# Tuning a minibinder against a DsrE family protein

The target is a DsrE family protein from a Candidatus Manganitrophaceae bacterium, or possibly one domain of it: MKIGILMSTGPEHQNGHTVFALTEAFLATSHEVHLFLMDDGIFHIVKKNKIGIVAKLEKLLSKQMCVSICTQSAEKRGISESETLSGVQWLSQHTLARIVADSDRFLSFGT

The starting design is a helical minibinder of 86 residues: SEENLEDLIKVIEKAAKSEDELKEIIRYVLKDLYEIIKEGNYGEEGEELLKELEKVKEAIEQNDEDYLNLFRSFLQKAIQVFKANQ

Predicted structure:
């Protein structure tokens, strides 16, 4: 099953615990996960941030998980590609509709 | 939020191809949340969460038909404790 996840909250928000636990569980049971980060959610993959799920996601990005960020969200926050984890896709917010349409199930984590 | 919790439970149920896989998904979630709670220094509330987590594990092992409701109750409490400490 393909699961799409939108995350619009930053690393200090408690829902990062839930997103990580679900993502690992789905990957361990042979499901696909596409995590789309927008707004403050982009800070989950900024290399200098050592809180939230950043360190845990780095391991998962290599094989079984697709992680993407909203380019506009990063630009508004002054975040460059060199400041983010490798292997993250830089996409427009219009791509979110495609992610939802291509997913078998979709979850949203925000404020 | 509690609305997200019901959607989350529905997604887990739909991801599972069998009841055995549903239990396996839940075990993975519990494993990760155990480490988060243990390392997060949530005090007495954290200790109570770990007891609730063990009840879910036991219900799965004993084929207690209520295991999914116990899991839902555990998650609700865990989210509340995490939120109070963010």
């Amino acid at each position: 099953m393909k699961i799409g996840i939108l995350m619009s909250t930053g690393p200090e928000h408690q829902n990062g615990h839930t997103v990580f636990a679900l993502t690992e569980a789905f990957l361990a049971t042979s499901h696909e996960v596409h995590l789309f980060l927008m707004d403050d959610g982009i800070f989950h993959i900024v290399k200098k941030n050592k809180i939230g799920i950043v360190a845990k996601l780095e391991k998962l990005l290599s094989k079984q998980m697709c992680v993407s960020i909203c380019t506009q969200s990063a630009e508004k926050r002054g975040i460059s590609e060199s400041e983010t984890l490798s292997g993250v896709q830089w996409l427009s917010q219009h791509t979110l509709a495609r992610i939802v349409a291509d997913s078998d199930r979709f979850l949203s984590f925000g404020t | 939020s509690e609305e997200n919790l019901e959607d989350l439970i529905k997604v887990i149920e739909k991801a599972a191809k069998s009841e055995d896989e549903l239990k396996e998904i839940i075990r993975y979630v519990l494993k990760d949340l155990y480490e988060i709670i243990k390392e997060g220094n949530y005090g007495e509330e954290g200790e109570e969460l770990l007891k609730e987590l063990e009840k879910v594990k036991e219900a799965i092992e004993q084929n207690d038909e209520d295991y999914l409701n116990l899991f839902r109750s555990f998650l609700q409490k865990a989210i509340q404790v995490f939120k109070a400490n963010q």

The site centres on a helical stretch of the target, running from polar Q14, H17 and T18 through A21, L22, A25 and F26 to T29, with H31 in the loop beyond. Neighbouring strands contribute I3, R105, L107 and F109. The binder meets this surface mainly with helices 1, 2 and 4.

All structures and binding changes here come from a model's prediction of each interface, not from measurement. Each design is built on and compared with the best so far, called the parent.

## Y42K, F82Y and K83E

Binder Y42 hydrogen-bonds to target H17 from a loop. On helix 4, F82 rests against target Q14 and H17, and K83 against Q14. What happens when all three change?

Predicted affinity decreases sharply, and the model cannot place the binder reliably. Disturbed packing around target H17 is a possible cause.

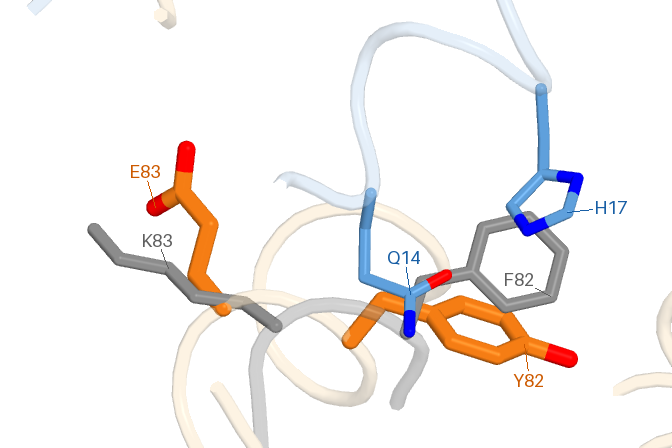
F82Y and K83E beside target Q14 and H17, with old side chains gray, new ones orange and target residues blue. Here and below, any dashes link polar atoms that lie close in one sampled model; some don't hold up in repeat predictions, and the text doesn't count them.

## I36H, F82N and Q86V

Binder I36, on helix 2, joins F82 against target H17, while terminal Q86 hydrogen-bonds to the backbone of target Q14. Can the first two turn polar and the last nonpolar?

The result is a large decrease in predicted affinity, with no dependable pose. Both the reduced hydrophobic cover and the missing glutamine amide could contribute.

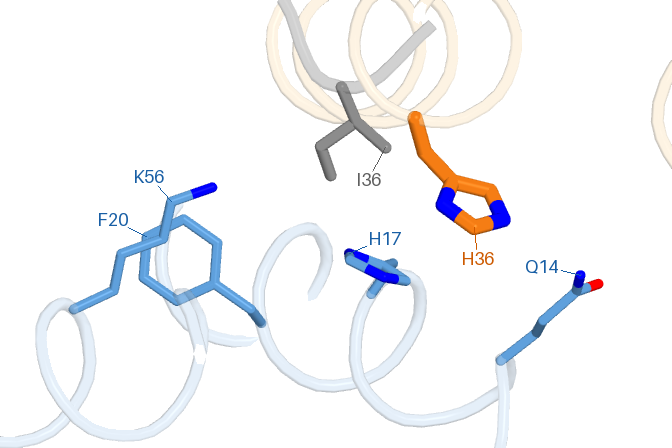
I36H with target Q14, H17, F20 and K56.

## L5V and L33F

Binder L5, on helix 1, has no lasting target contact, and L33, on helix 2, lies against target A21. How do valine and phenylalanine fare?

Predicted affinity increases, and this design becomes the parent. F33 reaches target H17 and T18 as well as A21, while binder E3 gains hydrogen bonds to target Q14 and T18. The ring plausibly fills space beside the small alanine, though its effect is not separated from L5V.

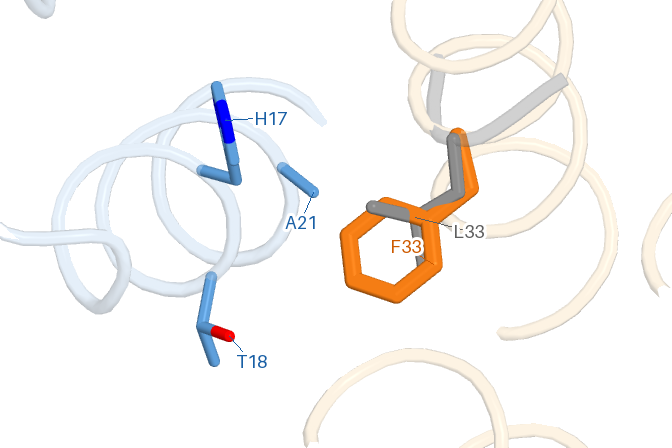
L33F with target H17, T18 and A21.

## S1M and L8I

In this parent, binder S1 shares a backbone hydrogen bond with target T111, and L8, on helix 1, touches target T18, L107 and F109. What do methionine and isoleucine change?

Predicted affinity holds about level, so the parent stays. M1 has no stable contact, and I8 exchanges target T18 for L22, apparently a comparable hydrophobic fit.

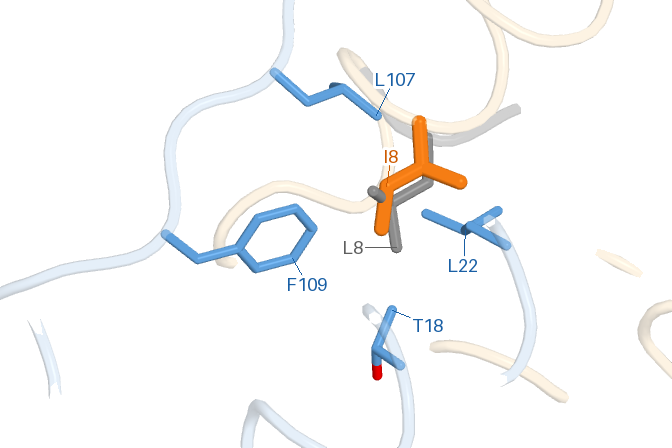
L8I among target T18, L22, L107 and F109.

## V29A, F82M and K83A

Binder V29, on helix 2, grazes target A21, L22 and A25, while F82 and K83 sit at the target's Q14 end. What if all three lose bulk?

Predicted affinity decreases. M82 keeps target H17 but loses Q14, A83 still touches Q14, and binder E3 gives up its hydrogen bonds. Looser packing may be responsible, but no single substitution can be blamed.

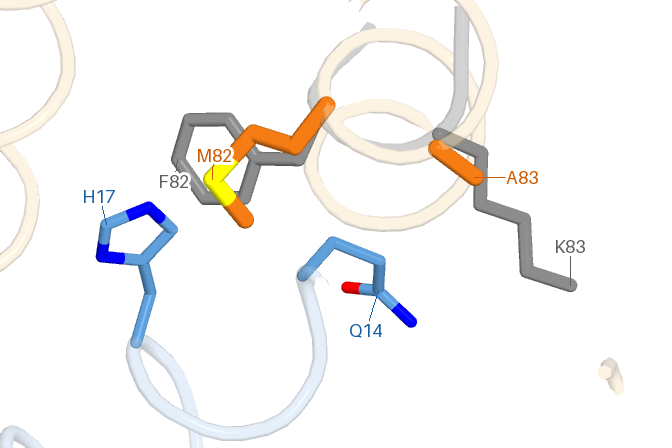
F82M and K83A with target Q14 and H17.

## V29L, Y42H and Q86L

Binder V29 and Y42 only brush the target helix in this parent, whereas Q86 bonds to the backbone of target Q14. Do leucine, histidine and leucine suit these places?

Predicted affinity falls steeply, leaving the pose uncertain. Leucine's side chain cannot supply Q86's hydrogen bond, and crowding at binder position 29 is another possibility.

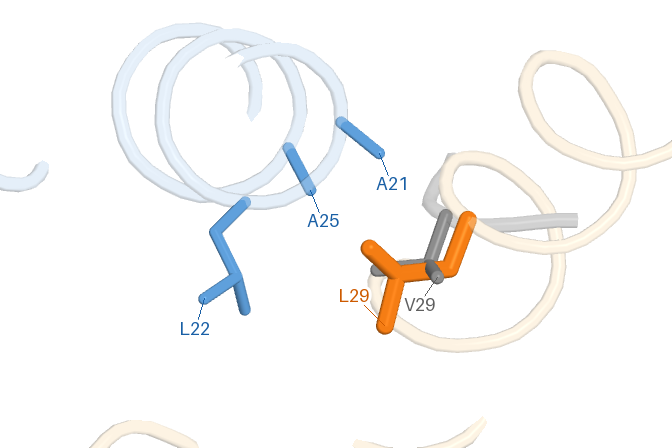
V29L facing target A21, L22 and A25.

## K14A, D32N and F33W

Binder K14, on helix 1, lies near the like-charged target R105. D32, on helix 2, likewise neighbours target E24, and F33 covers target H17, T18 and A21. What comes of removing both charges and enlarging the ring?

A large decrease in predicted affinity follows, without a reliable pose. Tryptophan may be too bulky, or the charged residues may offer packing that outweighs their repulsion.

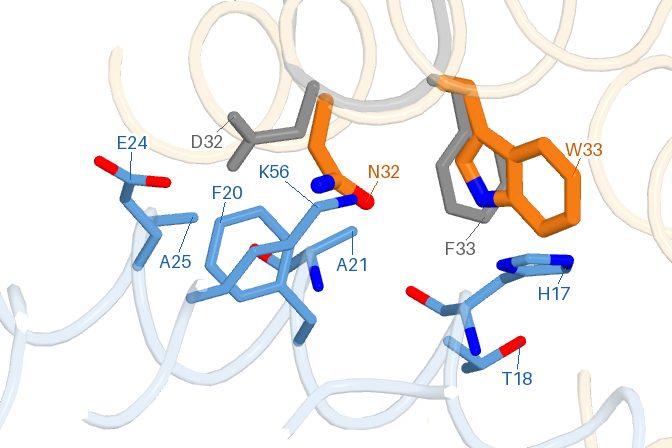
D32N and F33W laid onto the parent's pose, with target H17, T18, F20, A21, E24, A25 and K56.

## L8E, A15V and F82M

On helix 1, binder L8 touches target T18, L107 and F109, and A15 meets target M1 and F26, with a backbone hydrogen bond to H31. F82 lies on target Q14 and H17. How does substituting all three play out?

Predicted affinity increases, and all three substitutions carry forward. V15 nestles among target M1, I3, F26 and H31, E8 retains only F109, and M82 touches Q14 and H17. Valine filling a largely hydrophobic pocket is an appealing explanation, although the gain belongs to the combination.

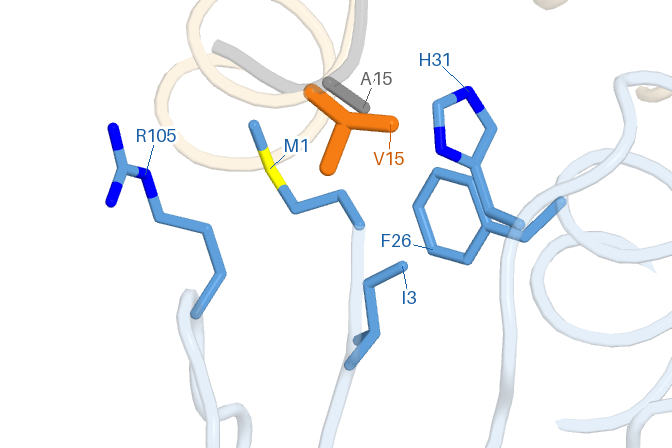
A15V among target M1, I3, F26, H31 and R105.

## L53I and K83A

Binder L53, on helix 3, makes no consistent target contact, and K83 leans on target Q14. Does reshaping one and trimming the other matter?

Predicted affinity is essentially unchanged, and the parent is kept. A83 still reaches target Q14, suggesting that this contact needs neither lysine's length nor its charge.

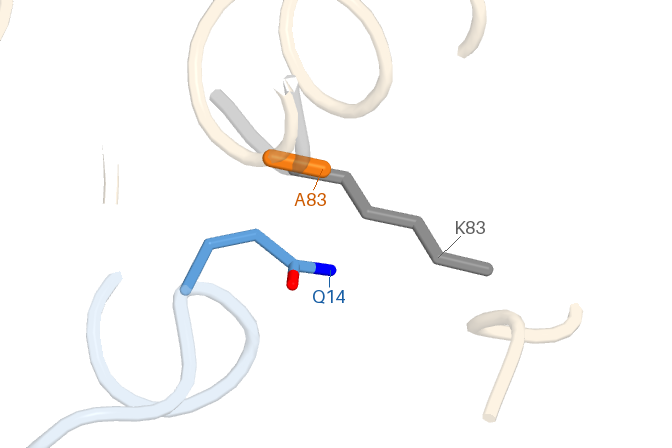
K83A beside target Q14.

## N4Q, D7N and K83A

Binder N4, in the opening loop, has no regular partner, D7 on helix 1 skims target L107, and K83 touches target Q14. What happens when K83A comes with these polar substitutions?

There is little movement in predicted affinity, so the parent remains. Q4 hydrogen-bonds to the backbone of target S108, but binder S1 and E3 lose their bonds to target T111 and T18, perhaps cancelling the benefit.

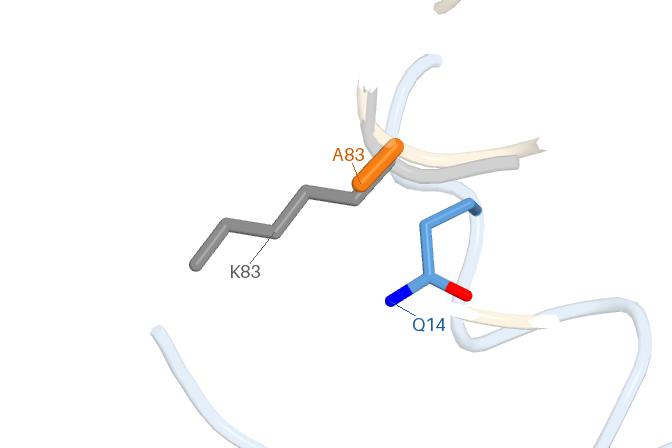
K83A next to target Q14.

## E21F, Y28E and Q86N

On helix 2, binder E21 hydrogen-bonds to target H31, and Y28 lies across target A25, A28 and T29. Q86 holds the backbone of target Q14. Can phenylalanine, glutamate and asparagine take over?

Predicted affinity decreases greatly, and no convincing pose emerges. Each substitution has a possible cost: a lost hydrogen bond, a charge against alanines, or an amide with shorter reach.

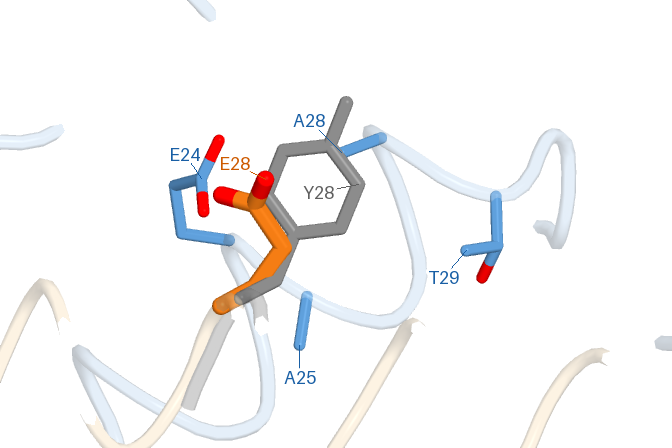
Y28E laid onto the parent's pose, with target E24, A25, A28 and T29.

## E21S, Y28F and I79M

Binder I79, on helix 4, lightly touches target Q14 and T18. What if it becomes methionine while E21, the partner of target H31, shortens and Y28, over target A25, loses its hydroxyl?

Predicted affinity drops far below the parent's, with the binder's placement unresolved. Serine may be too short to reach target H31, though the other substitutions could also matter.

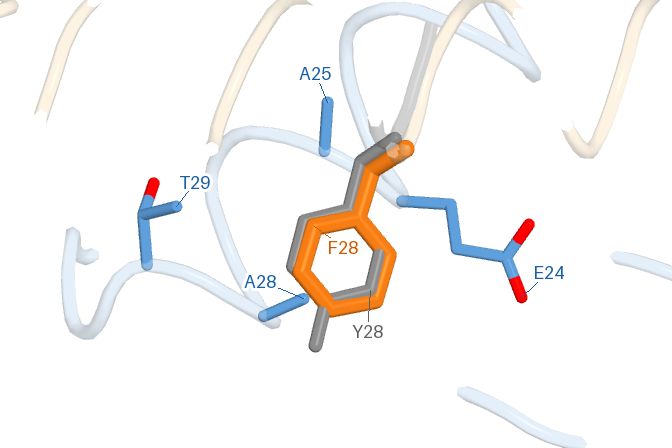
Y28F with target E24, A25, A28 and T29.

## V29I and I79R

Binder V29 now rests on target A21, and I79 sits at the fringe of target Q14 and T18. Is there room for larger side chains?

This pair decreases predicted affinity. I29 adds target A25, but R79 only grazes Q14, and binder E3 and F33 both lose target T18. The long, charged arginine may unsettle that region.

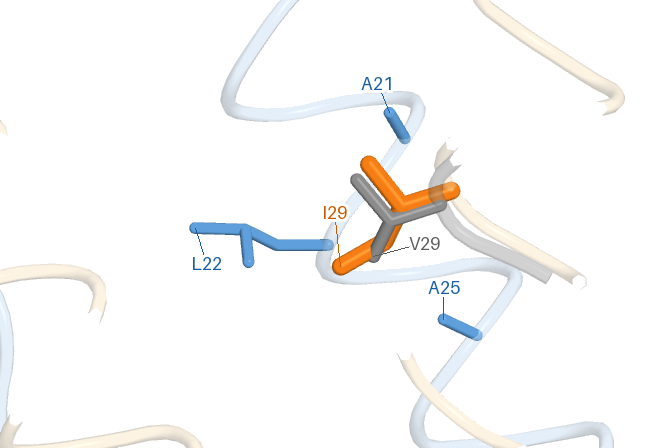
V29I facing target A21, L22 and A25.

## S1P and Q86K

The binder's ends both hydrogen-bond to target backbone, S1 at T111 and Q86 at Q14. How do proline and lysine serve there?

Predicted affinity decreases sharply, and the model finds no trustworthy pose. Proline lacks serine's hydroxyl and lysine lacks glutamine's amide, so either end might come loose.

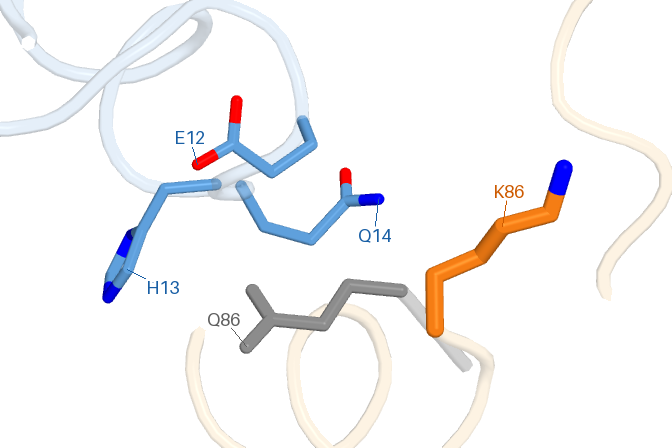
Q86K near target E12, H13 and Q14.

## N4Q and V29I

Binder N4 has no steady partner, while V29 touches target A21. What do these two familiar substitutions do together?

Predicted affinity stays about the same, and neither is kept. Q4 bonds to the backbone of target S108 and touches F109, and I29 adds target A25, while binder S1 and E3 lose hydrogen bonds. V29I thus looks tolerable, pointing to I79R in the earlier decrease.

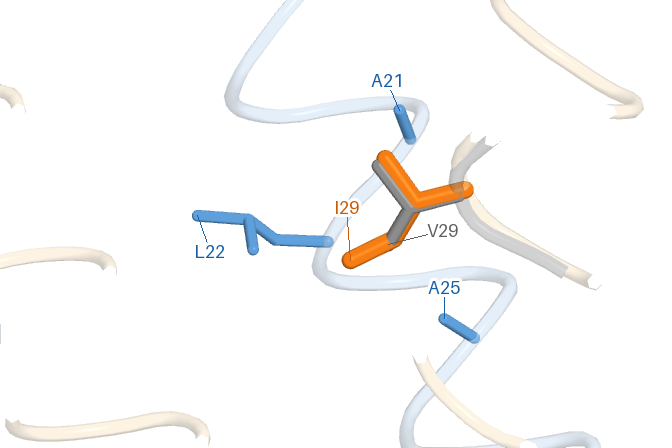
V29I with target A21, L22 and A25.

## S1R and E21K

Binder S1 hydrogen-bonds to the backbone of target T111, and E21 to target H31. What does positive charge do at both positions?

The decrease in predicted affinity is large. R1 merely brushes target G110 and T111, and K21 only skims T29. Both original hydrogen bonds vanish, but other designs lose the S1 bond at little cost, making E21K the likelier cause.

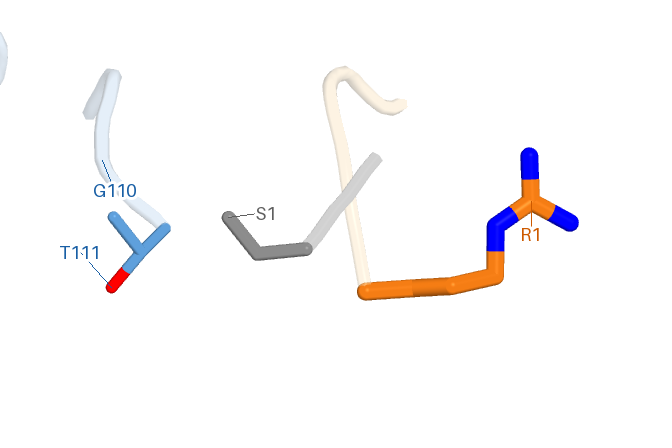
S1R beside target G110 and T111.

## E21I and K83A

Binder E21 bonds to target H31, and K83 lies against target Q14. Can both become nonpolar?

Predicted affinity falls heavily, with no reliable pose. Because K83A appears in two neutral designs on this parent, the likely cause is E21I, whose side chain cannot hydrogen-bond to histidine.

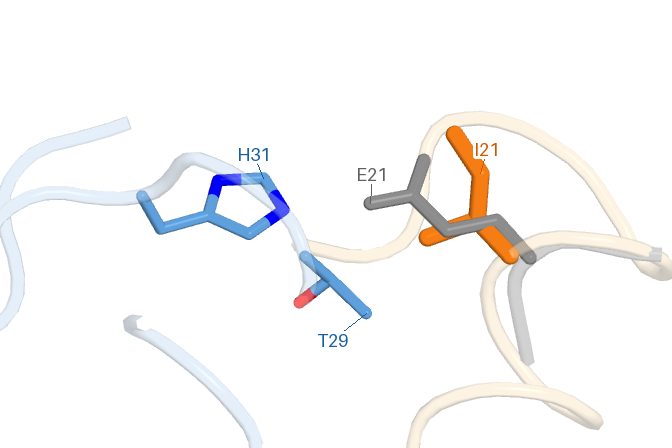
E21I laid onto the parent's pose, with target T29 and H31.

## What this target wants from a binder

The best design carries L5V, L8E, A15V, L33F and F82M, with a confidently modelled interface and a large increase in predicted affinity over the start: SEENVEDEIKVIEKVAKSEDELKEIIRYVLKDFYEIIKEGNYGEEGEELLKELEKVKEAIEQNDEDYLNLFRSFLQKAIQVMKANQ

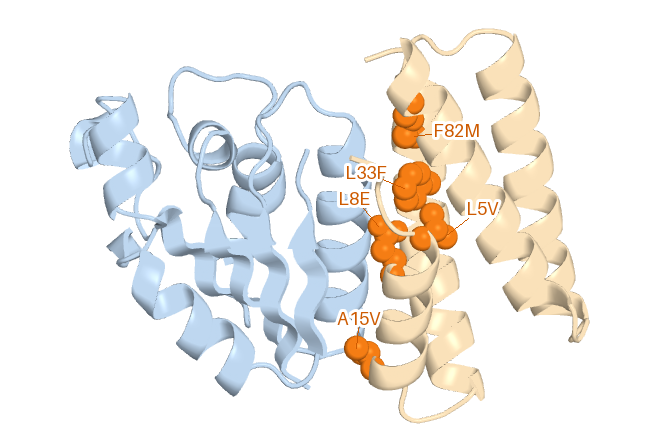
The final complex, with the target pale blue, the binder pale orange and side chains that differ from the start as orange spheres.

The predictions favor hydrophobic cover along the target helix. Binder V15 occupies the pocket by target I3 and F26, I12 and I25 also meet F26, and Y28 spans target A25 to T29. Binder F33 covers target T18 and A21, while I36 and M82 meet target H17. Moderate growth to V15 and F33 accompanies the gains, though neither is tested alone.

They also favor keeping hydrogen bonds at both ends of that surface: binder E21 to target H31, and binder Q86 to the backbone of target Q14. Every design replacing either suffers a large predicted loss, always alongside other substitutions, and the evidence is clearest for E21.

Binder positions 4, 8 and 53 appear more forgiving, as do isoleucine at 29 and alanine at 83. The predictions argue against arginine at 79 and, less directly, against tryptophan at 33, glutamate at 28 and polar replacements at 36 and 82.